A loop phenylalanine is the most distinctive residue at this site, with several of the binder's aromatic side chains gathered around it. The target is a catechol 2,3-dioxygenase-like lactoylglutathione lyase family enzyme from Bacteroidota, and the binder is a 70-residue minibinder.

Target sequence: MITGLYETHIYVENLQNSIAFYKNILGLEQCRYEEDRKIAFFWIGKPQEAMLGLWEKPKNEIDKRHFAFRCDKEYILNESVDFLKAHDLKPYNFLKNGSEQPMVFAWMPAVAIYFLDPDGHQLEFISILEGNARPELGVISFEEWERIKT

Starting binder: RNYYLELYFDDDDDFYGGLGIWILAIMYDDGSVVAAEYRYADADSDESDADIIAYLYERADYLIALLESQ

Backbone model:
């Protein structure tokens, strides 16, 4: 029986540049480097919880992928936007409306914010929210989500 | 408070999975987004943009009524 997702892998054009991004900016712990295959592996969360693999490939072999990192709700709401901007990243929400406001997917429910890695892979910080799923609400601001759930 | 509606289309293939998306945003008069309804558009589908837009306005009316009832 499947109990979770353990690992995902992405292609990157410049492995050392991506190592610097995921290790030094995002703070992931590198656990393996295979120089001859040009692969680097990182723990996501505590060691042995999950893994990210970076594989160096020519630019024309890179298809953009999407995956999300679990984060604390308070980090997403109060710190993540400033953190991303301090590292010259561009936070955006699902609506791509020019706002940097994290938004709630009411059907999960979860609050999330997006940004790009160096190759244009779409990264996400996400936190599952307390309360019942409300799929009828679409995508909603966190302020309105909090008002409705009480 | 009054709600302002803004309808727009986006076709960023990398973000929306190779489909366009219609978004109807519900905002306060200061421009802050309250909520949004959305529906993906597939050029190969029989569903027209007019049908999608009508669906979104119906959803927005429902959502506004729900928010005002809270």
């Amino acid at each position: 029986m499947i109990t979770g997702l353990y690992e995902t892998h992405i292609y990157v054009e410049n492995l050392q540049n991506s190592i610097a991004f995921y290790k030094n900016i995002l703070g992931l712990e590198q656990c393996r480097y295979e120089e001859d295959r040009k692969i680097a592996f990182f723990w996501i969360g505590k060691p042995q919880e999950a893994m990210l693999g970076l594989w160096e490939k020519p630019k024309n072999e890179i298809d953009k992928r999407h995956f999300a990192f679990r984060c604390d709700k308070e980090y997403i709401l109060n710190e993540s936007v400033d953190f991303l901007k301090a590292h010259d990243l561009k936070p955006y929400n699902f609506l791509k409306n020019g706002s940097e406001q994290p938004m709630v997917f009411a059907w999960m429910p979860a609050v999330a914010i997006y940004f790009l890695d160096p190759d244009g892979h779409q990264l996400e910080f996400i936190s599952i929210l307390e309360g019942n799923a409300r799929p009828e609400l679409g995508v909603i601001s966190f302020e309105e989500w909090e008002r409705i759930k009480t | 408070r009054n709600y302002y509606l803004e309808l727009y289309f986006d076709d960023d293939d990398d973000f929306y999975g190779g489909l366009g998306i219609w978004i109807l945003a519900i905002m306060y008069d200061d421009g802050s987004v309250v909520a949004a309804e959305y529906r993906y558009a597939d050029a190969d589908s029989d569903e027209s943009d007019a049908d999608i837009i009508a669906y979104l306005y119906e959803r927005a009316d429902y959502l506004i009524a729900l928010l005002e009832s809270q």

That phenylalanine is Phe94, and together with Leu95 and Lys96 it makes up the target patch met by the binder's first two strands and the loop between them. The binder's third strand pairs with the backbone of target Val139 and Ser141, while its helix lies against target Glu136, Leu137 and Ile148.

All structures and outcomes here are computed, not measured. Each design is made from the best one so far, the incumbent, and compared with it.

## Design 1: positions 14 and 16

For this binder, changing aspartate 14 to glutamate and tyrosine 16 to serine is predicted to hinder binding. In the binder's loop, Asp14 forms a salt bridge with target Lys64 and a backbone hydrogen bond to Gln122. Binder Tyr16 rests on target Phe94 and Lys96 and hydrogen-bonds to the Phe94 backbone.

Neither replacement holds a steady contact, and neighbouring binder Phe15 comes away from target Tyr92, Phe94 and Lys96. The loop seems to work as a unit, perhaps braced by the tyrosine ring. The starting design remains the incumbent.

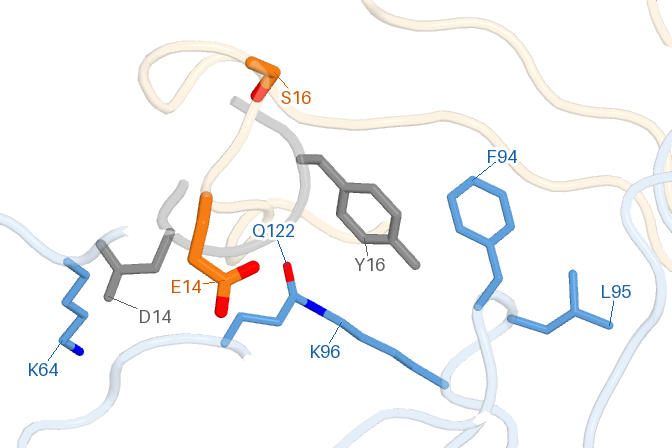
Aspartate 14 to glutamate and tyrosine 16 to serine, with old side chains in gray, new ones in orange, and target Lys64, Phe94, Leu95, Lys96 and Gln122 in blue. In every panel, a dashed line is a polar contact in that particular model; only those that persist from model to model count as bonds in the text.

## Design 2: positions 33 and 35

Changing valine 33 to histidine and alanine 35 to tryptophan produces much looser predicted binding than the incumbent's. Binder Val33, in a loop, only grazes the target, whereas histidine lies against target Leu95, Asn97 and Ser99 and hydrogen-bonds to Asn97. On the third strand, tryptophan keeps alanine's contact with target Ile140 and also reaches Leu137 and Ile148.

Meanwhile, binder Leu63 and Leu67 lose their hold on that same Leu137 and Ile148. The bulky indole may be displacing the binder's own helix. Neither edit is kept.

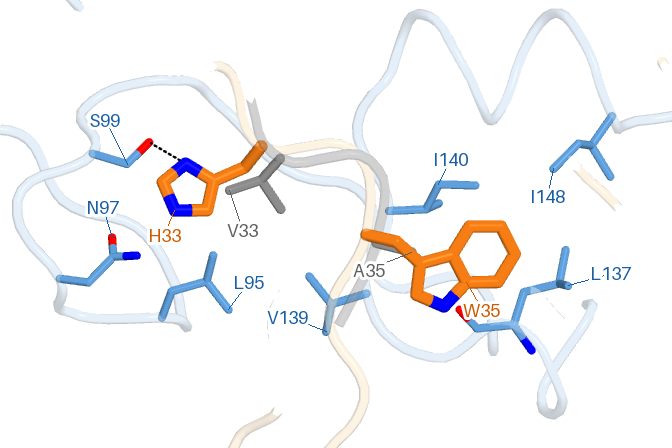
Valine 33 to histidine and alanine 35 to tryptophan, with target residues including Leu95, Asn97, Leu137, Ile140 and Ile148.

## Design 3: positions 8 and 34

Consider tyrosine 8 to valine with valine 34 to threonine, which greatly worsens modelled binding. On the first strand, valine cannot replace the tyrosine's hydrogen bond to the backbone of target Leu95. On the third, threonine loses both the backbone pairing with target Ser141 and the contact with Glu144.

The binder loop at positions 14 to 16 also sheds contacts, so weakening both anchors may shift the wider interface. The pair is dropped.

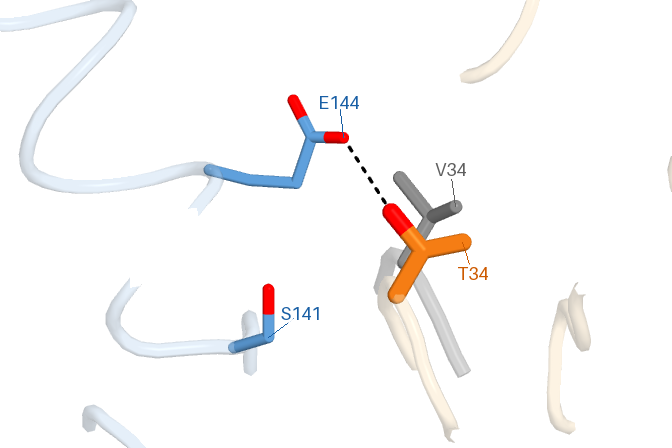
Valine 34 to threonine, beside target Ser141 and Glu144.

## Design 4: positions 10 and 34

Here, changing aspartate 10 to asparagine and valine 34 to alanine is expected to help binding. Position 10, on the first strand, gives up its salt bridge to target Lys96, a residue that binder Asp12 also pairs with. Alanine loses valine's contact with target Glu144, but retains the backbone pairing with Ser141 and adds a further hydrogen bond to it.

Binder Tyr28 now leans on target Glu144, binder Tyr8 on target Asn97, and binder Val33 on target Leu95. A smaller side chain at 34 may let the strand settle better, though the edits are not tested separately. Both are carried forward.

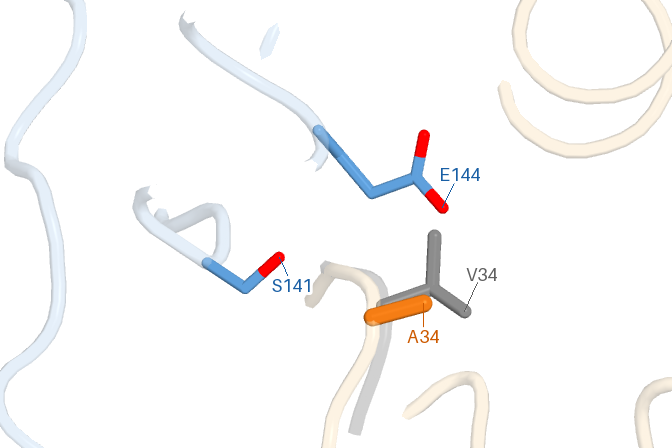
Valine 34 to alanine, beside target Ser141 and Glu144.

## Design 5: positions 8 and 63

Compared with the new incumbent, tyrosine 8 to phenylalanine plus leucine 63 to glutamine produces roughly equivalent predicted binding. Without its hydroxyl, the ring at 8 loses the hydrogen bond to target Leu95 but sits against Leu95 and Asn97. Binder Asn10 bonds to that backbone instead, which may compensate.

In the helix, glutamine only brushes target Leu137, suggesting that the leucine's closer contact is dispensable. The incumbent stays.

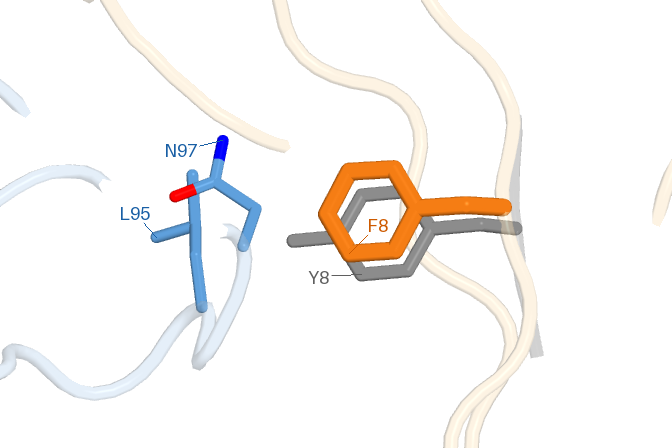
Tyrosine 8 to phenylalanine, with target Leu95 and Asn97.

## Design 6: positions 33 and 70

Take valine 33 to isoleucine with glutamine 70 to asparagine, which improves computed binding. Like valine, isoleucine touches target Leu95 and Met103 and bonds through its backbone to Gln101. At the binder's C-terminus, asparagine keeps contact with target Ile148 but leaves Arg147.

No new contact explains the gain, although isoleucine's extra carbon may fill the hydrophobic space more fully. Both edits join the incumbent.

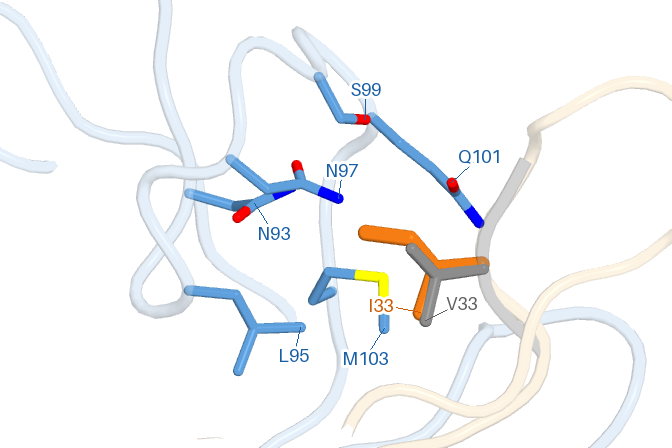
Valine 33 to isoleucine, with target residues including Leu95, Gln101 and Met103.

## Design 7: positions 15 and 36

For this binder, phenylalanine 15 to valine with alanine 36 to phenylalanine is predicted to hinder binding severely. Binder Phe15 spans target Tyr92, Phe94, Lys96, Tyr114 and Gln122, of which valine reaches only Tyr92 and Lys96.

The new ring on the third strand adds contacts with target Phe94 and Met103, but binder Tyr38 loses target Val139. The pair plausibly empties a well-filled space while crowding another, and it is discarded.

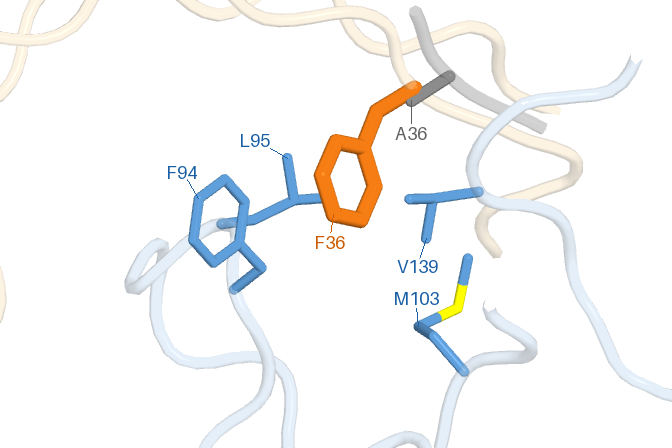
Alanine 36 to phenylalanine, among target Phe94, Leu95, Met103 and Val139.

## Design 8: positions 28 and 70

Changing tyrosine 28 to arginine and asparagine 70 to aspartate gives modelled binding about equal to the incumbent's. On the second strand, tyrosine touches and hydrogen-bonds to target Glu144. Arginine instead forms salt bridges with Glu143 and Glu144 and a hydrogen bond to Ser141. The terminal aspartate lets go of target Ile148.

Exposed salt bridges often barely repay the cost of shedding water, which could be why the pair brings no gain. Neither edit is adopted.

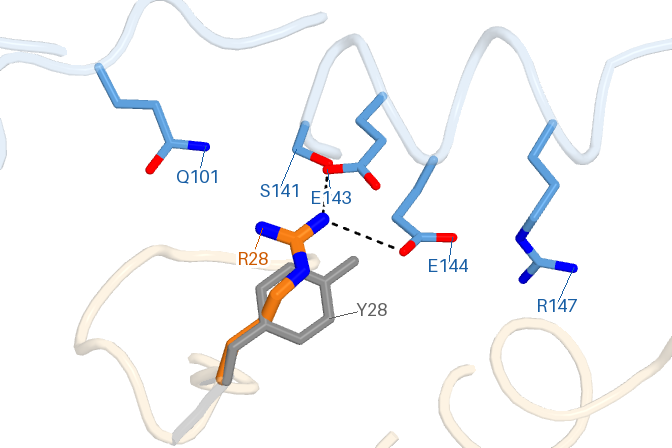
Tyrosine 28 to arginine, with target residues including Ser141, Glu143 and Glu144.

## Design 9: positions 1 and 33

Consider arginine 1 to lysine with isoleucine 33 to asparagine, which is expected to worsen binding. The binder's first residue trades an unfavourable approach to target Arg147 for a salt bridge with Glu143. Asparagine remains against target Leu95 and Met103 and adds hydrogen bonds to Asn97, Ser99 and Gln101.

That looks attractive, but a polar amide may be a poor substitute for isoleucine beside hydrophobic side chains. Binder Tyr62 also loses target Glu136. The incumbent is unchanged.

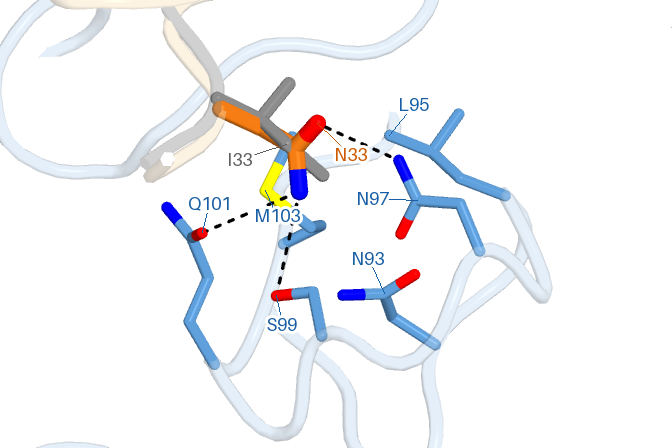
Isoleucine 33 to asparagine, with target residues including Leu95, Asn97, Ser99, Gln101 and Met103.

## Design 10: positions 37 and 38

Changing glutamate 37 to arginine and tyrosine 38 to lysine strongly hinders predicted binding. In the incumbent's third strand, Glu37 skims target Gly138, and Tyr38 lies across target Phe94 and Val139.

The variant cannot be placed reliably on the target, so its contacts are unknown. Losing a ring that links both target loops is a reasonable suspect, as is the added positive charge. Both edits are left behind.

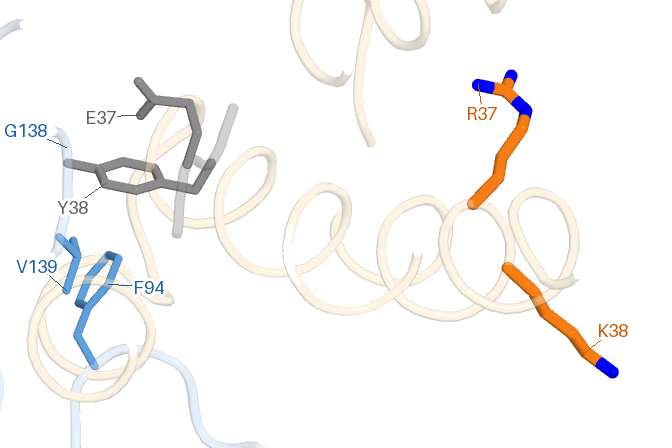
Glutamate 37 to arginine and tyrosine 38 to lysine, laid onto the earlier design's pose beside target Phe94, Gly138 and Val139.

## Design 11: positions 8 and 34

Set against the incumbent, tyrosine 8 to phenylalanine with alanine 34 to proline produces similar computed binding. Binder Asn10 again takes over the hydrogen bond to the target Leu95 backbone. Proline keeps the pairing with target Ser141, presumably through its carbonyl, since it has no amide hydrogen.

Binder Tyr28 and Ala35 lose target Glu144 and Ile140 respectively, while binder Glu37 and Tyr38 engage target Gly138. These shifts may cancel out, and the edits are not retained.

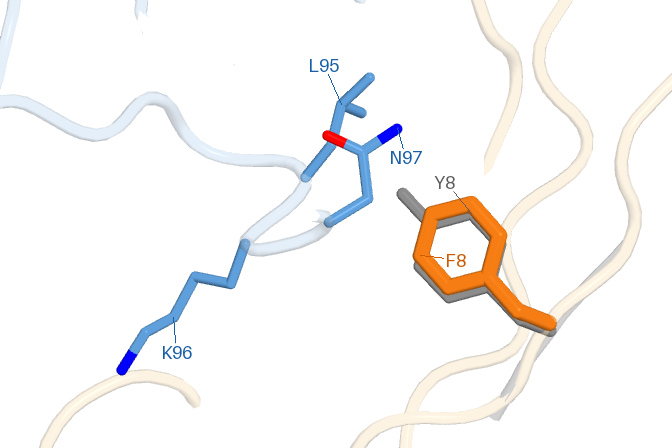
Tyrosine 8 to phenylalanine, with target Leu95, Lys96 and Asn97.

## Design 12: positions 21 and 37

Take isoleucine 21 to leucine with glutamate 37 to threonine, which leaves predicted binding largely alone. Either isomer on the second strand gives target Phe94 a hydrophobic partner, and threonine gives up only a glancing contact with target Gly138. The incumbent carries on.

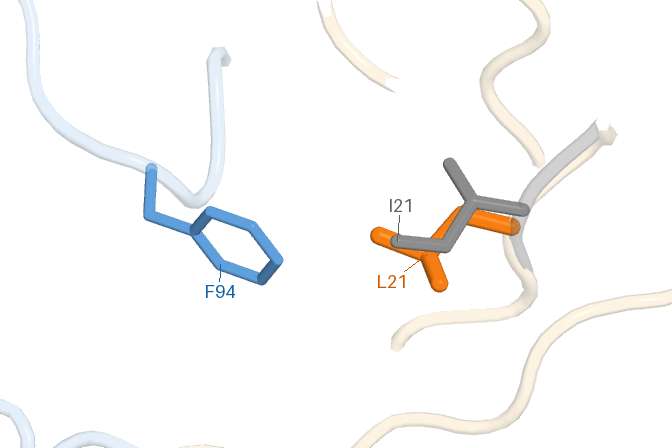
Isoleucine 21 to leucine, next to target Phe94.

## Design 13: positions 37 and 43

For this binder, glutamate 37 to aspartate with alanine 43 to glutamate is predicted to help binding. Aspartate skims target Gly138 just as glutamate does, and loop position 43 has no lasting target contact in either form.

Binder Ile33 gains a contact with target Ser99, but the edited residues' own contacts do not explain the improvement. Both edits are carried forward.

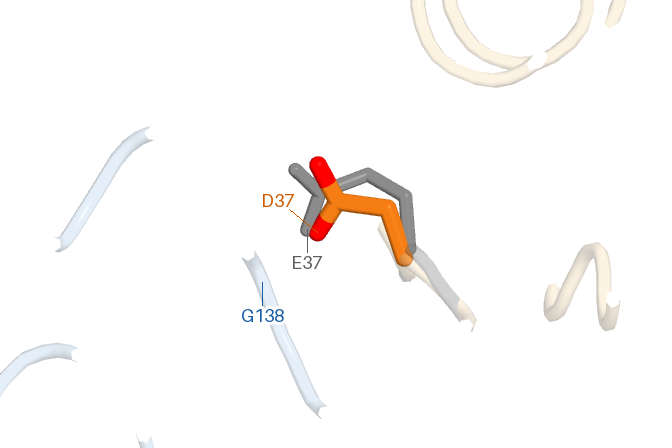
Glutamate 37 to aspartate, near target Gly138.

## Design 14: positions 40 and 67

Changing tyrosine 40 to arginine and leucine 67 to tryptophan produces far looser modelled binding than the incumbent's. On the third strand, arginine loses tyrosine's light touch on target Phe94. In the helix, leucine by now rests on target Glu144, and tryptophan meets Ile148 instead.

Binder Tyr62 loses target Glu136, while binder Tyr16 gains a bond to the target Leu95 backbone. These changes seem modest for so large a drop, though the indole may be unsettling the helix. The pair is rejected.

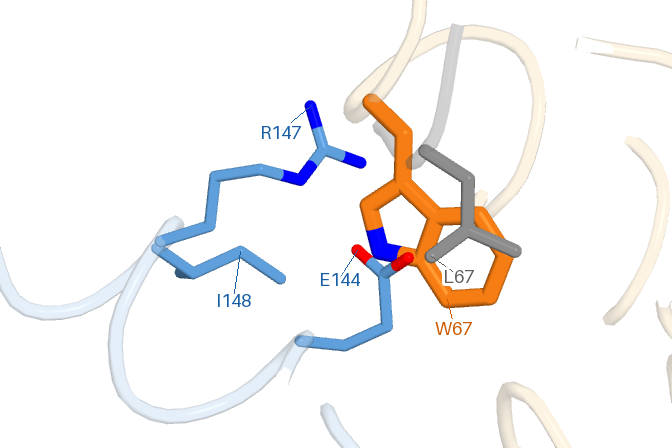
Leucine 67 to tryptophan, with target Glu144, Arg147 and Ile148.

## Design 15: positions 14 and 36

Consider aspartate 14 to glutamate with alanine 36 to glycine, which has little effect on expected binding. Glutamate still touches target Lys64, but without the salt bridge or the backbone bond to Gln122. Glycine loses contact with target Leu95 yet preserves the strand pairing with Val139, and binder Glu6 gains a hydrogen bond to target Asn97.

Since glutamate is tolerated at 14 here, losing binder Tyr16 is the likelier cause of the drop in design 1. The incumbent stays.

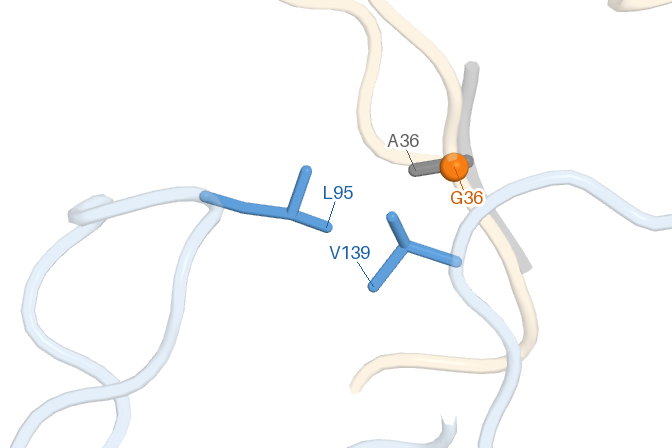
Alanine 36 to glycine, with target Leu95 and Val139.

## Design 16: positions 10 and 70

Here, asparagine 10 to leucine with asparagine 70 to arginine is computed to be about binding-neutral. Either residue at 10 only brushes the target around Lys96. Binder Asn70 is by now marginal too, and arginine lies against target Arg147, where charge repulsion may offset the added contact. Neither edit is taken up.

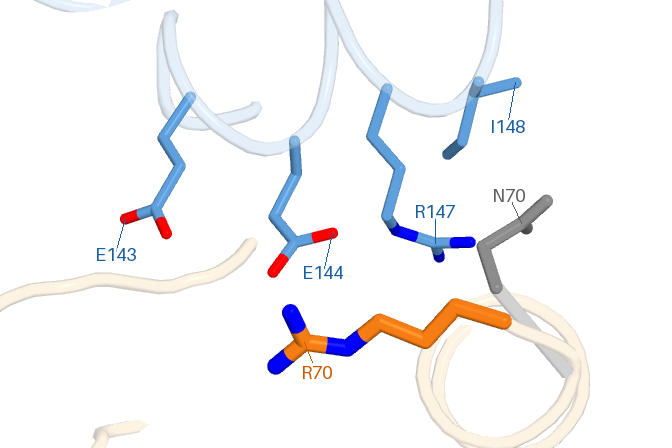
Asparagine 70 to arginine, with target Glu143, Glu144, Arg147 and Ile148.

## Design 17: positions 6 and 33

Compared with the incumbent, glutamate 6 to aspartate with isoleucine 33 to threonine produces looser predicted binding. The shorter acid on the first strand loses a faint contact with target Asn97. Threonine stays against target Leu95 and Met103 and hydrogen-bonds to Asn97, but loses Ser99.

Histidine, asparagine and threonine at 33 all bond to target Asn97, and all appear in poorer designs. Each comes with a second edit, but the pattern suggests that hydrophobic fit matters more here. These edits are dropped.

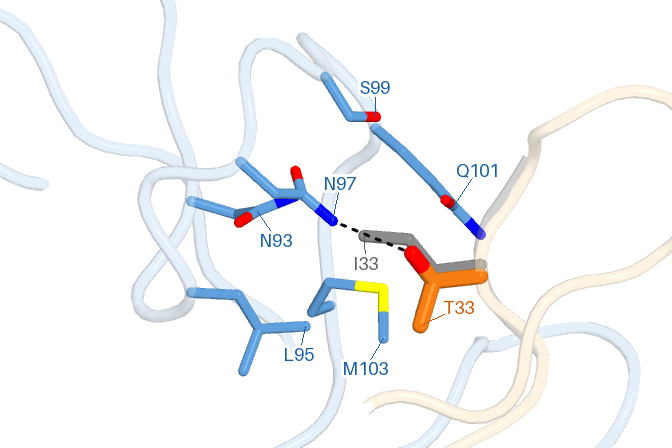
Isoleucine 33 to threonine, with target residues including Leu95, Asn97, Ser99 and Met103.

## What the predictions favor

Design 13 is the best overall, with a confidently modelled interface and much better predicted binding than the start. It carries aspartate 10 to asparagine, valine 33 to isoleucine, valine 34 to alanine, glutamate 37 to aspartate, alanine 43 to glutamate and glutamine 70 to asparagine.

Final binder: RNYYLELYFNDDDDFYGGLGIWILAIMYDDGSIAAADYRYADEDSDESDADIIAYLYERADYLIALLESN

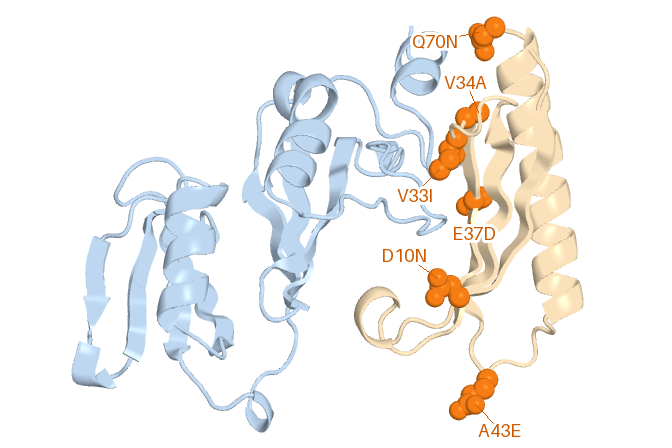
The final complex, with the target in pale blue, the binder in pale orange, and side chains that differ from the start as orange spheres.

Because the edits come in pairs, preferences at single positions are inferences. The predictions favor aromatic residues at binder positions 15, 16 and 38 around target Phe94, supported by isoleucine or leucine at 21. Near target Leu95 they favor a ring at binder position 8, with or without the hydroxyl, and a hydrophobic side chain such as isoleucine at 33.

Along the strand that pairs with target Val139 and Ser141, small side chains at binder positions 34 to 36 fare best, with alanine at each in the best design. Binder positions 10, 28, 63 and 70 accept quite different chemistry.

The models argue against shrinking the interface aromatics, placing bulky rings at binder positions 35, 36 or 67, and trading hydrophobic fit at 33 for extra hydrogen bonds.